# Reading an antibody interface on a DUF6916 protein

The surface this antibody Fv covers is a set of β-strands and their neighboring loops, with hydrophobic side chains lying among polar and acidic ones. It belongs to our target, a DUF6916 family protein from Pseudoalteromonas.

Target sequence: MDILKREEIDSLINENLILIDPEGTQVELKVVEVESTILNGDEWDSFHVILEGTEAFHVPQGTYKFAHEKLGEIDMFMSPNSQTEYEIVVSRKRDA

Starting design: VH: QVQLQESGPGLVKPSETLSLTCTVSGGSMRKSYFSWVRQPPGKGLEWIGYIHYKGYADYNPSLKSRLTISVDMSKSQFSLTLSSATAADTAVYYCARNDPGIPPPFLVYWGQGTLVTVSS VL: DIVMTQSPLSLPVTPGEPASISCRSSQSENPEFLEDFLAWYLQKPGQSPQLLIYLASVRASGVPDRFSGSGSGTDFTLKISRVEAEDVGVYYCMQALEIPYTFGQGTRLEIK

A model of the two together, with the target as the first chain:
Amino acid sequence: MDILKREEIDSLINENLILIDPEGTQVELKVVEVESTILNGDEWDSFHVILEGTEAFHVPQGTYKFAHEKLGEIDMFMSPNSQTEYEIVVSRKRDA
Amino acid sequence: QVQLQESGPGLVKPSETLSLTCTVSGGSMRKSYFSWVRQPPGKGLEWIGYIHYKGYADYNPSLKSRLTISVDMSKSQFSLTLSSATAADTAVYYCARNDPGIPPPFLVYWGQGTLVTVSS
Amino acid sequence: DIVMTQSPLSLPVTPGEPASISCRSSQSENPEFLEDFLAWYLQKPGQSPQLLIYLASVRASGVPDRFSGSGSGTDFTLKISRVEAEDVGVYYCMQALEIPYTFGQGTRLEIK
Repeated sequence: MDILKREEIDSLINENLILIDPEGTQVELKVVEVESTILNGDEWDSFHVILEGTEAFHVPQGTYKFAHEKLGEIDMFMSPNSQTEYEIVVSRKRDA
Repeated sequence: QVQLQESGPGLVKPSETLSLTCTVSGGSMRKSYFSWVRQPPGKGLEWIGYIHYKGYADYNPSLKSRLTISVDMSKSQFSLTLSSATAADTAVYYCARNDPGIPPPFLVYWGQGTLVTVSS
Repeated sequence: DIVMTQSPLSLPVTPGEPASISCRSSQSENPEFLEDFLAWYLQKPGQSPQLLIYLASVRASGVPDRFSGSGSGTDFTLKISRVEAEDVGVYYCMQALEIPYTFGQGTRLEIK
């Protein structure tokens, strides 16, 4: 499973990711913030991404396919914070 | 340190609404998820639902039709209402919250729990 | 719903000996993500649950290093290298990958 890398998402702040549901429906979510978690350090690469949608749609919590020219397609877990704001958290153990 | 305390009636009659409040102290409620978990006497833990500090809530589907969770940032409180109570709702109710620095929204800080008995 | 199944349900242990608790998930749409949302809790007698392990393997703050978690996919394990009297209680695994979030049945650890 491909895992989103911090440097990839940092370069996408203010750009849109395409969320693709299992039925093939697509919506755009703008990357607005990337922040390290307290777990981030020597052992873990850990950050969360805040995404902004619009009032026109709402995405329930789940795992979705995300697409961007620079990322290809990556499956990621996303949860809503409000009608229009969403959060993805990535945590991956660094090489020992 | 972050502390949580449940409050509300310990006895609820069948068909009435079960209502609880959790008061949060010792830290900011921002960027946080607030959860309810229950434990019937002698049984395991059951997740009820959560609310994000910005107001989005999601619920255990088994309870969703009767359940509302709300947050009041100005009072540092979040609440649970469960309508049409039955004996199956008798449990110790815990409130809990995450630590915003720990991914994802795990139940990190817990209240001490309050027993709610649904009985005529 | 993801069902979390713990084994054993009762675990008598002599002080100073190791203990091991298994947690297995039922089918999930995205089992490769489950370890990122897998936690272990301890409920000591008369107390609220407390977080021991998150991300399947990361100890929560203040948790002694005799506790360790491991696993991936659908199979996870909590180990205690040397059980102490204060470790008595009920251990729960929990998944927060899919709503509803679910706990295992609990494993009661007792000193024999």

Every structure and outcome here comes from computation, and none is confirmed by experiment. Binder residues carry HC or LC for the heavy or light chain, and residues without a chain label are the target's. Numbering is sequential along each chain. Each variant is built on, and compared with, the best design so far, called the parent.

## 1. HC Y33R/P103M

Problem: Does HC Y33R/P103M improve recognition of the target?

Solution: Yes, predicted recognition improves. Arginine at HC 33 keeps tyrosine's hydrogen bond to target S79 but loses the one to N81. At HC 103, proline rests against T37, L39 and V89, whereas methionine retains only V89. These losses do not explain the gain. The variant becomes the parent.

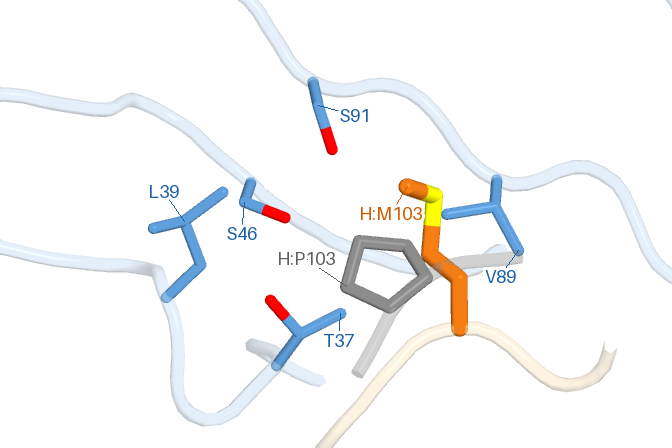
HC P103M near target T37, L39 and V89, with the old side chain gray, the new one orange and target residues blue. These views use one predicted model apiece and draw its polar contacts as dashes; the text goes by what most predictions agree on, which may be fewer bonds.

## 2. HC I102L

Problem: Is HC I102L likely to strengthen binding?

Solution: Yes, stronger binding is predicted. Both isomers lie against target I38, but HC M103 now reaches T37, and LC F33 gains D75 and M76. Moving the side chain's branch away from the backbone may help the loop settle. The edit carries forward.

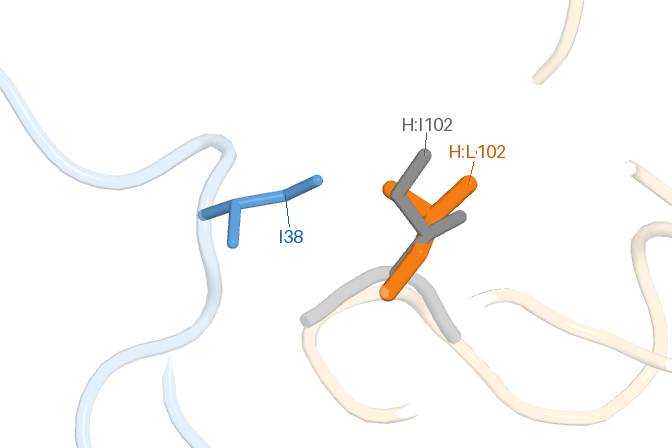
HC I102L beside target I38.

## 3. HC D58H/M103P

Problem: Does HC D58H/M103P reduce affinity for the target?

Solution: Yes, computed affinity decreases. Histidine at HC 58 meets target P80 and hydrogen-bonds to its backbone, where aspartate has no stable contact. Proline only grazes methionine's partners, T37 and V89, and HC R33 trades its S79 bond for a salt bridge with E87. Neither edit can be blamed alone, and the parent stays.

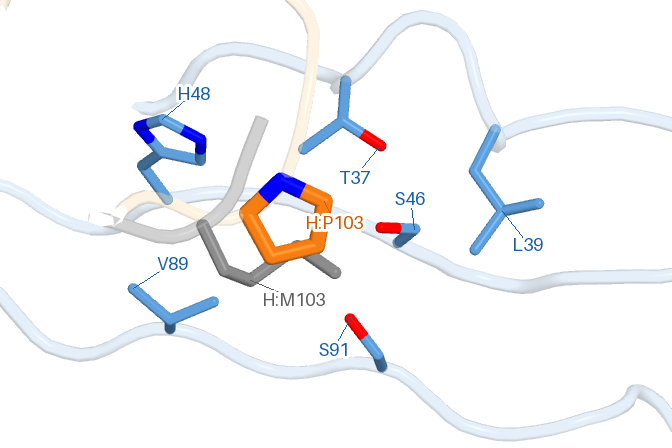
HC M103P among target T37, S46, V89 and S91.

## 4. HC M103L

Problem: What does HC M103L do to target engagement?

Solution: Predicted engagement is about the same. Leucine keeps methionine's hydrophobic contact with target V89 and gives up T37, apparently at little cost. We keep the parent.

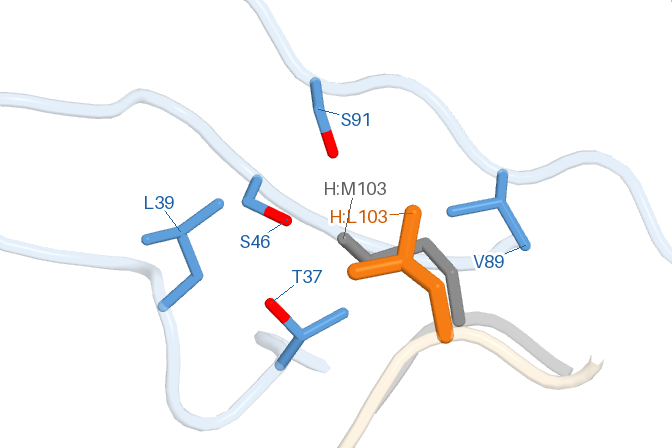
HC M103L near target T37 and V89.

## 5. HC D58H/P104V

Problem: If we swap in HC D58H/P104V, does the binder hold on any differently?

Solution: Yes, its modelled hold is far weaker. Histidine gains contact with target P80, and valine presses on V89, which proline only brushes. However, HC Y56 shifts toward target H58 and S82, losing its packing and backbone hydrogen bond with N81. That rearrangement may outweigh the local gains. Neither edit is kept.

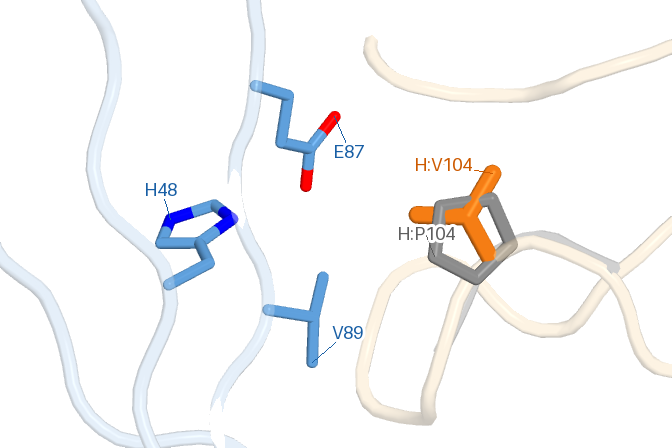
HC P104V beside target H48, E87 and V89.

## 6. HC Y56L/L102A

Problem: Is HC Y56L/L102A harmful or helpful to the complex?

Solution: Very harmful, by prediction. Leucine at HC 56 still covers target H58, P80 and N81, but the backbone bond to N81 disappears. Alanine at HC 102 loses I38, and neighboring HC G101 loses its backbone bond to that residue. Smaller side chains may leave both loops less well supported. The parent stands.

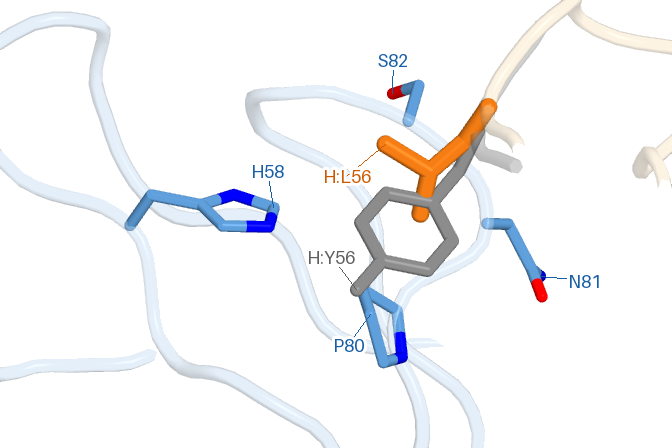
HC Y56L against target H58, P80, N81 and S82.

## 7. HC P104I/LC L55I/LC I99F

Problem: Does HC P104I/LC L55I/LC I99F confer better recognition?

Solution: No, predicted recognition worsens. Isoleucine at HC 104, like proline, only skims the target. LC 55 exchanges target S91 for W44, and the larger phenylalanine at LC 99 makes fuller contact with Q61. The cost may lie elsewhere, as HC Y56 loses its N81 backbone bond and LC F33 loses M76. We drop the variant.

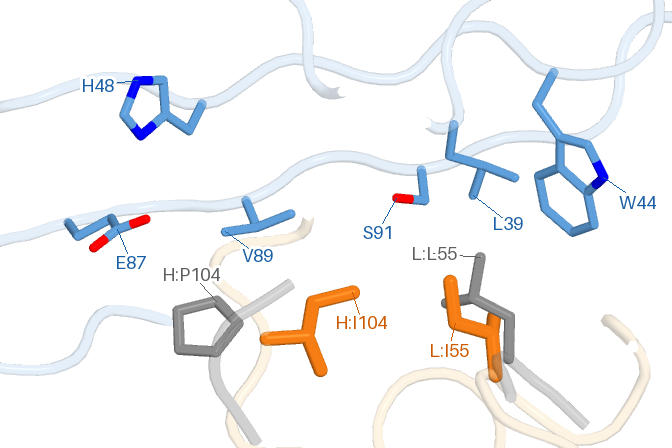
LC L55I and HC P104I with target W44, V89 and S91.

## 8. HC D99G/HC P104G/LC D36L

Problem: Is HC D99G/HC P104G/LC D36L likely to strengthen binding?

Solution: No, it is expected to weaken it. HC 99 loses a faint contact with target I38, HC 104 loses faint ones with E87 and V89, and LC L36 just reaches S91. Two glycines may loosen the heavy-chain loop, but the contacts explain little. The parent remains.

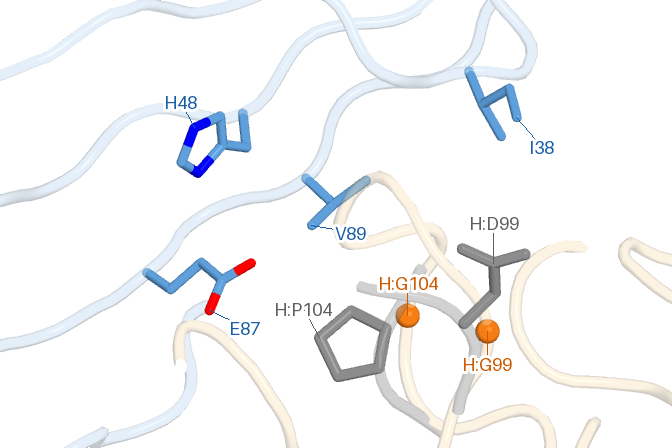
HC P104G and HC D99G near target I38, E87 and V89.

## 9. LC F37Y/Y54I

Problem: Does LC F37Y/Y54I lower the binder's affinity?

Solution: Yes, predicted affinity falls sharply. Either ring at LC 37 meets target F77, while framework position LC 54 loses a glancing contact with L39. Farther away, the HC Y56 backbone bond to N81 and contacts with T37 and D75 disappear, suggesting a wider change in fit. Both edits are discarded.

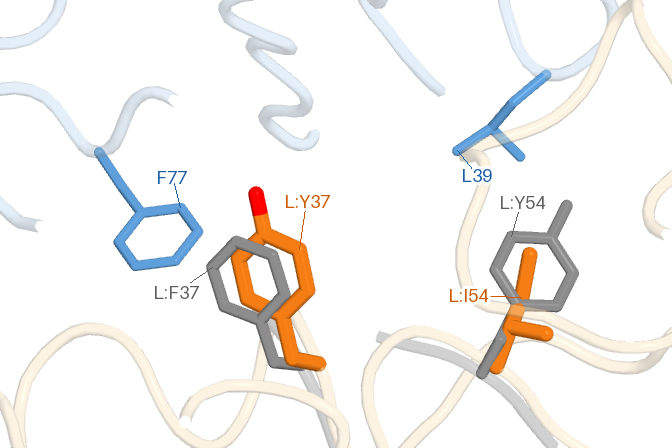
LC F37Y/Y54I with target L39 and F77.

## 10. HC Y50E/HC M103P/LC D36M

Problem: What follows for engagement from HC Y50E/HC M103P/LC D36M?

Solution: Stronger engagement is predicted. HC 50 remains marginal near target Q61, proline at HC 103 keeps T37 and exchanges V89 for L39, and LC M36 begins to brush V89 and S91. HC R33 adds hydrogen bonds to N81 and the P80 backbone, and HC Y56 adds one to target H58. This richer network may explain the gain, though no single edit can claim it. All three enter the parent.

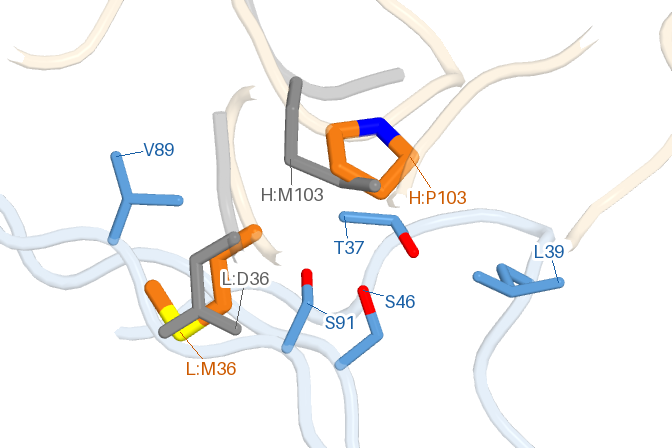
HC M103P and LC D36M near target T37, L39, V89 and S91.

## 11. HC R33Y

Problem: With HC R33Y swapped in, does the binder's hold change?

Solution: Yes, it loses hold in the model. Arginine hydrogen-bonds to target S79, N81 and the P80 backbone, whereas tyrosine bonds to N81 and E87. Arginine's flexible reach and multiple donors seem better suited to this polar patch. Arginine stays.

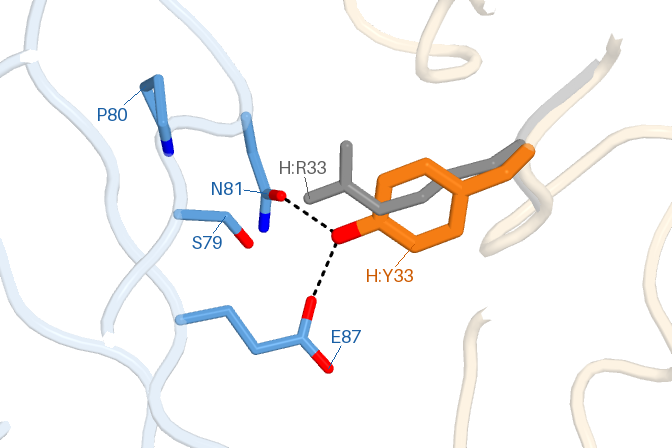
HC R33Y beside target S79, P80, N81 and E87.

## 12. HC R33L/LC I99T

Problem: Does HC R33L/LC I99T harm or help the complex?

Solution: The predicted harm is large. Leucine's side chain cannot replace arginine's hydrogen bonds to target S79, P80 and N81, and finds no lasting contact. Threonine at LC 99 also largely withdraws from Q61. Both losses may contribute, and the parent is unchanged.

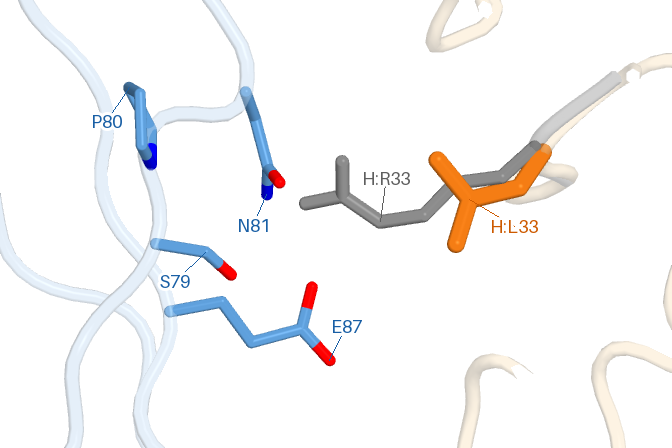
HC R33L near target S79, P80 and N81.

## 13. HC R33Y/LC L55V/LC A96V

Problem: Does HC R33Y/LC L55V/LC A96V improve recognition?

Solution: No, computed recognition is much worse. Tyrosine again gives up target S79 and P80 for E87. LC 55 keeps W44 but trades S91 for L39, and LC 96 loses its slight touch on Q61. Backbone bonds from HC Y56 to N81 and LC L97 to Q61 also vanish. The drop exceeds that of HC R33Y alone, so the light-chain edits probably add harm. None is kept.

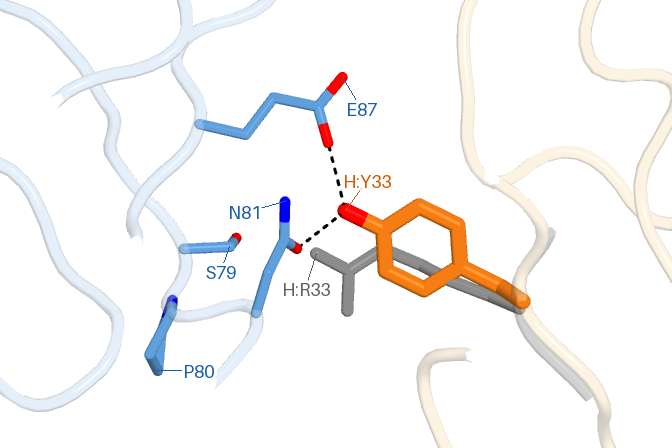
HC R33Y with target S79, P80, N81 and E87.

## 14. LC N30L/L97G

Problem: Is LC N30L/L97G likely to tighten binding?

Solution: No, far weaker binding is predicted. LC 30 touches target T63 either way, but glycine at LC 97 loses the backbone bond to Q61 and most of leucine's contact with F77. Uncovering that aromatic ring is plausibly costly, although HC R33 also loses its S79 bond. We retain the parent.

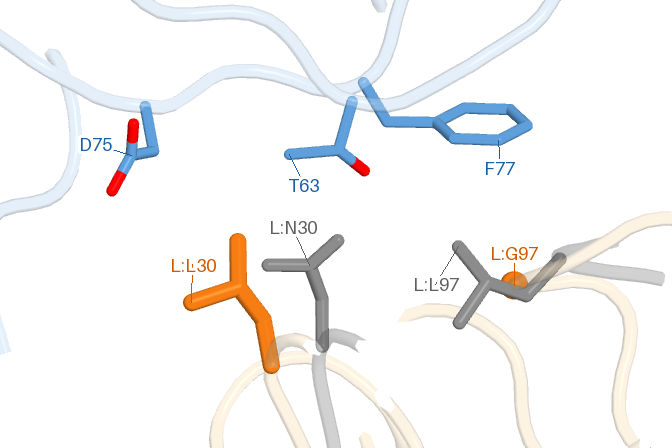
LC N30L/L97G near target T63, D75 and F77.

## 15. HC H52Y/HC F106L/LC F37Y

Problem: Does HC H52Y/HC F106L/LC F37Y reduce affinity?

Solution: Yes, modelled affinity drops steeply. Tyrosine at HC 52 still touches target N81 but lacks histidine's hydrogen bonds to its side chain and backbone, perhaps because the longer ring misplaces its polar group. HC 106 has no stable target contact either way, and LC 37 keeps F77. HC K31 also moves its salt bridge from E35 to E33. The variant is set aside.

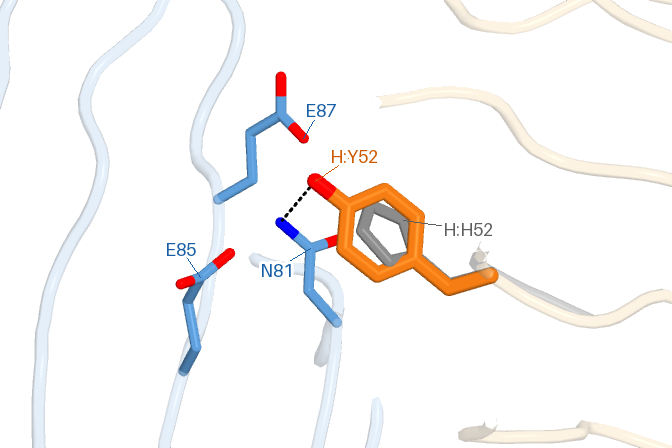
HC H52Y beside target N81, E85 and E87.

## 16. HC G101D/LC F33V

Problem: How should HC G101D/LC F33V affect engagement?

Solution: Much weaker engagement is expected. Aspartate at HC 101 preserves the backbone bond to target I38 and adds packing there. Valine at LC 33 loses the whole patch that phenylalanine spans: T63, D75, M76 and F77. The missing ring is a likely cause, though the added charge is not tested separately. The parent stays.

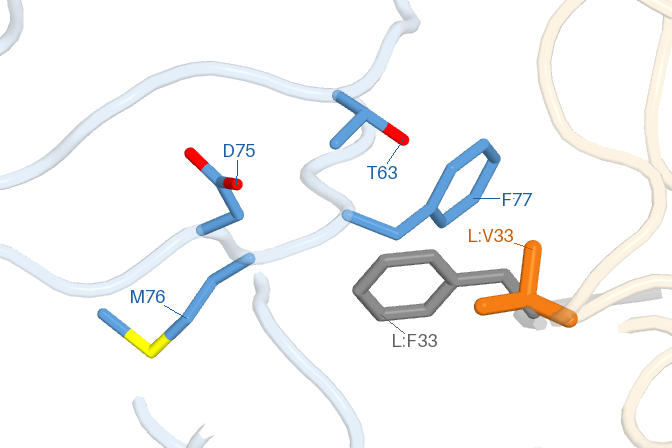
LC F33V facing target T63, D75, M76 and F77.

## 17. HC D58H/G101L

Problem: If we introduce HC D58H/G101L, does the binder hold on differently?

Solution: Yes, it is predicted to hold on better. Histidine at HC 58 settles against target Q61, which aspartate only grazes, while LC I99 loses its packing there. Leucine at HC 101 keeps glycine's backbone bond to I38. New hydrophobic contacts from LC M36 to V89 and LC V58 to L39 may contribute. Both edits carry forward.

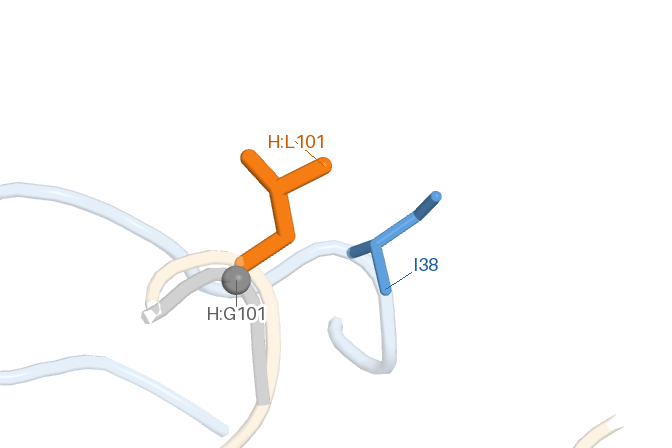
HC G101L beside target I38.

## 18. LC N30Y/M36L

Problem: Is LC N30Y/M36L harmful or helpful to the complex?

Solution: Harmful, in the model. LC 30 keeps target T63, but leucine at LC 36 merely skims S91, whereas methionine lies along V89, V90 and S91. Methionine's longer, unbranched chain may follow this strand better. LC L97 also loses its backbone bond to Q61. The parent is retained.

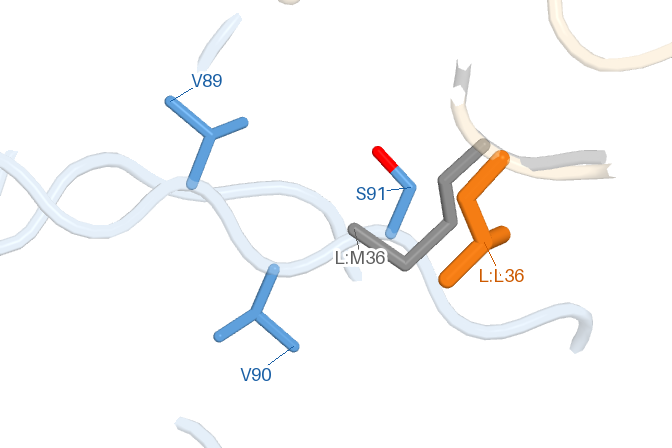
LC M36L along target V89, V90 and S91.

## What this target wants

The best design is variant 17, predicted to bind far better than the start. It carries HC Y33R/Y50E/D58H/G101L/I102L and LC D36M, with HC 103 back at proline.

Final design: VH: QVQLQESGPGLVKPSETLSLTCTVSGGSMRKSRFSWVRQPPGKGLEWIGEIHYKGYAHYNPSLKSRLTISVDMSKSQFSLTLSSATAADTAVYYCARNDPLLPPPFLVYWGQGTLVTVSS VL: DIVMTQSPLSLPVTPGEPASISCRSSQSENPEFLEMFLAWYLQKPGQSPQLLIYLASVRASGVPDRFSGSGSGTDFTLKISRVEAEDVGVYYCMQALEIPYTFGQGTRLEIK

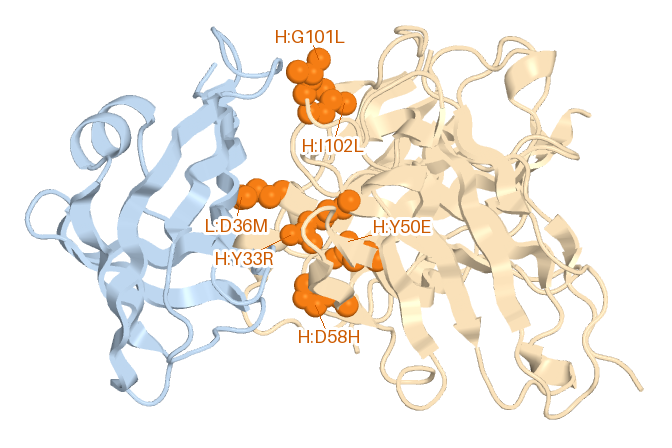
The final complex, with the target pale blue, the binder pale orange and side chains that differ from the start as orange spheres.

Around target S79 to S82, the predictions favor hydrogen-bonding partners: arginine at HC 33, histidine at HC 52, and tyrosine at HC 56 with its backbone paired to N81. Nearby, HC K31 and HC K54 supply positive charges for E35 and E85.

The hydrophobic patches appear to want broad coverage. Aromatic LC F33 and LC F37 join LC L97 around F77, LC M36 follows V89 to S91, and LC L55 and LC V58 cover W44. Beside I38, the predictions favor a backbone bond from HC 101 and leucine over isoleucine at HC 102.

They disfavor shrinking LC 33, LC 97 or HC 102, stripping hydrogen bonds from HC 33 or HC 52, replacing HC P104, and introducing LC F37Y. Most of these warnings come from combined edits, so individual blame is uncertain. Overall, the predictions favor added packing that leaves the polar network around N81 intact.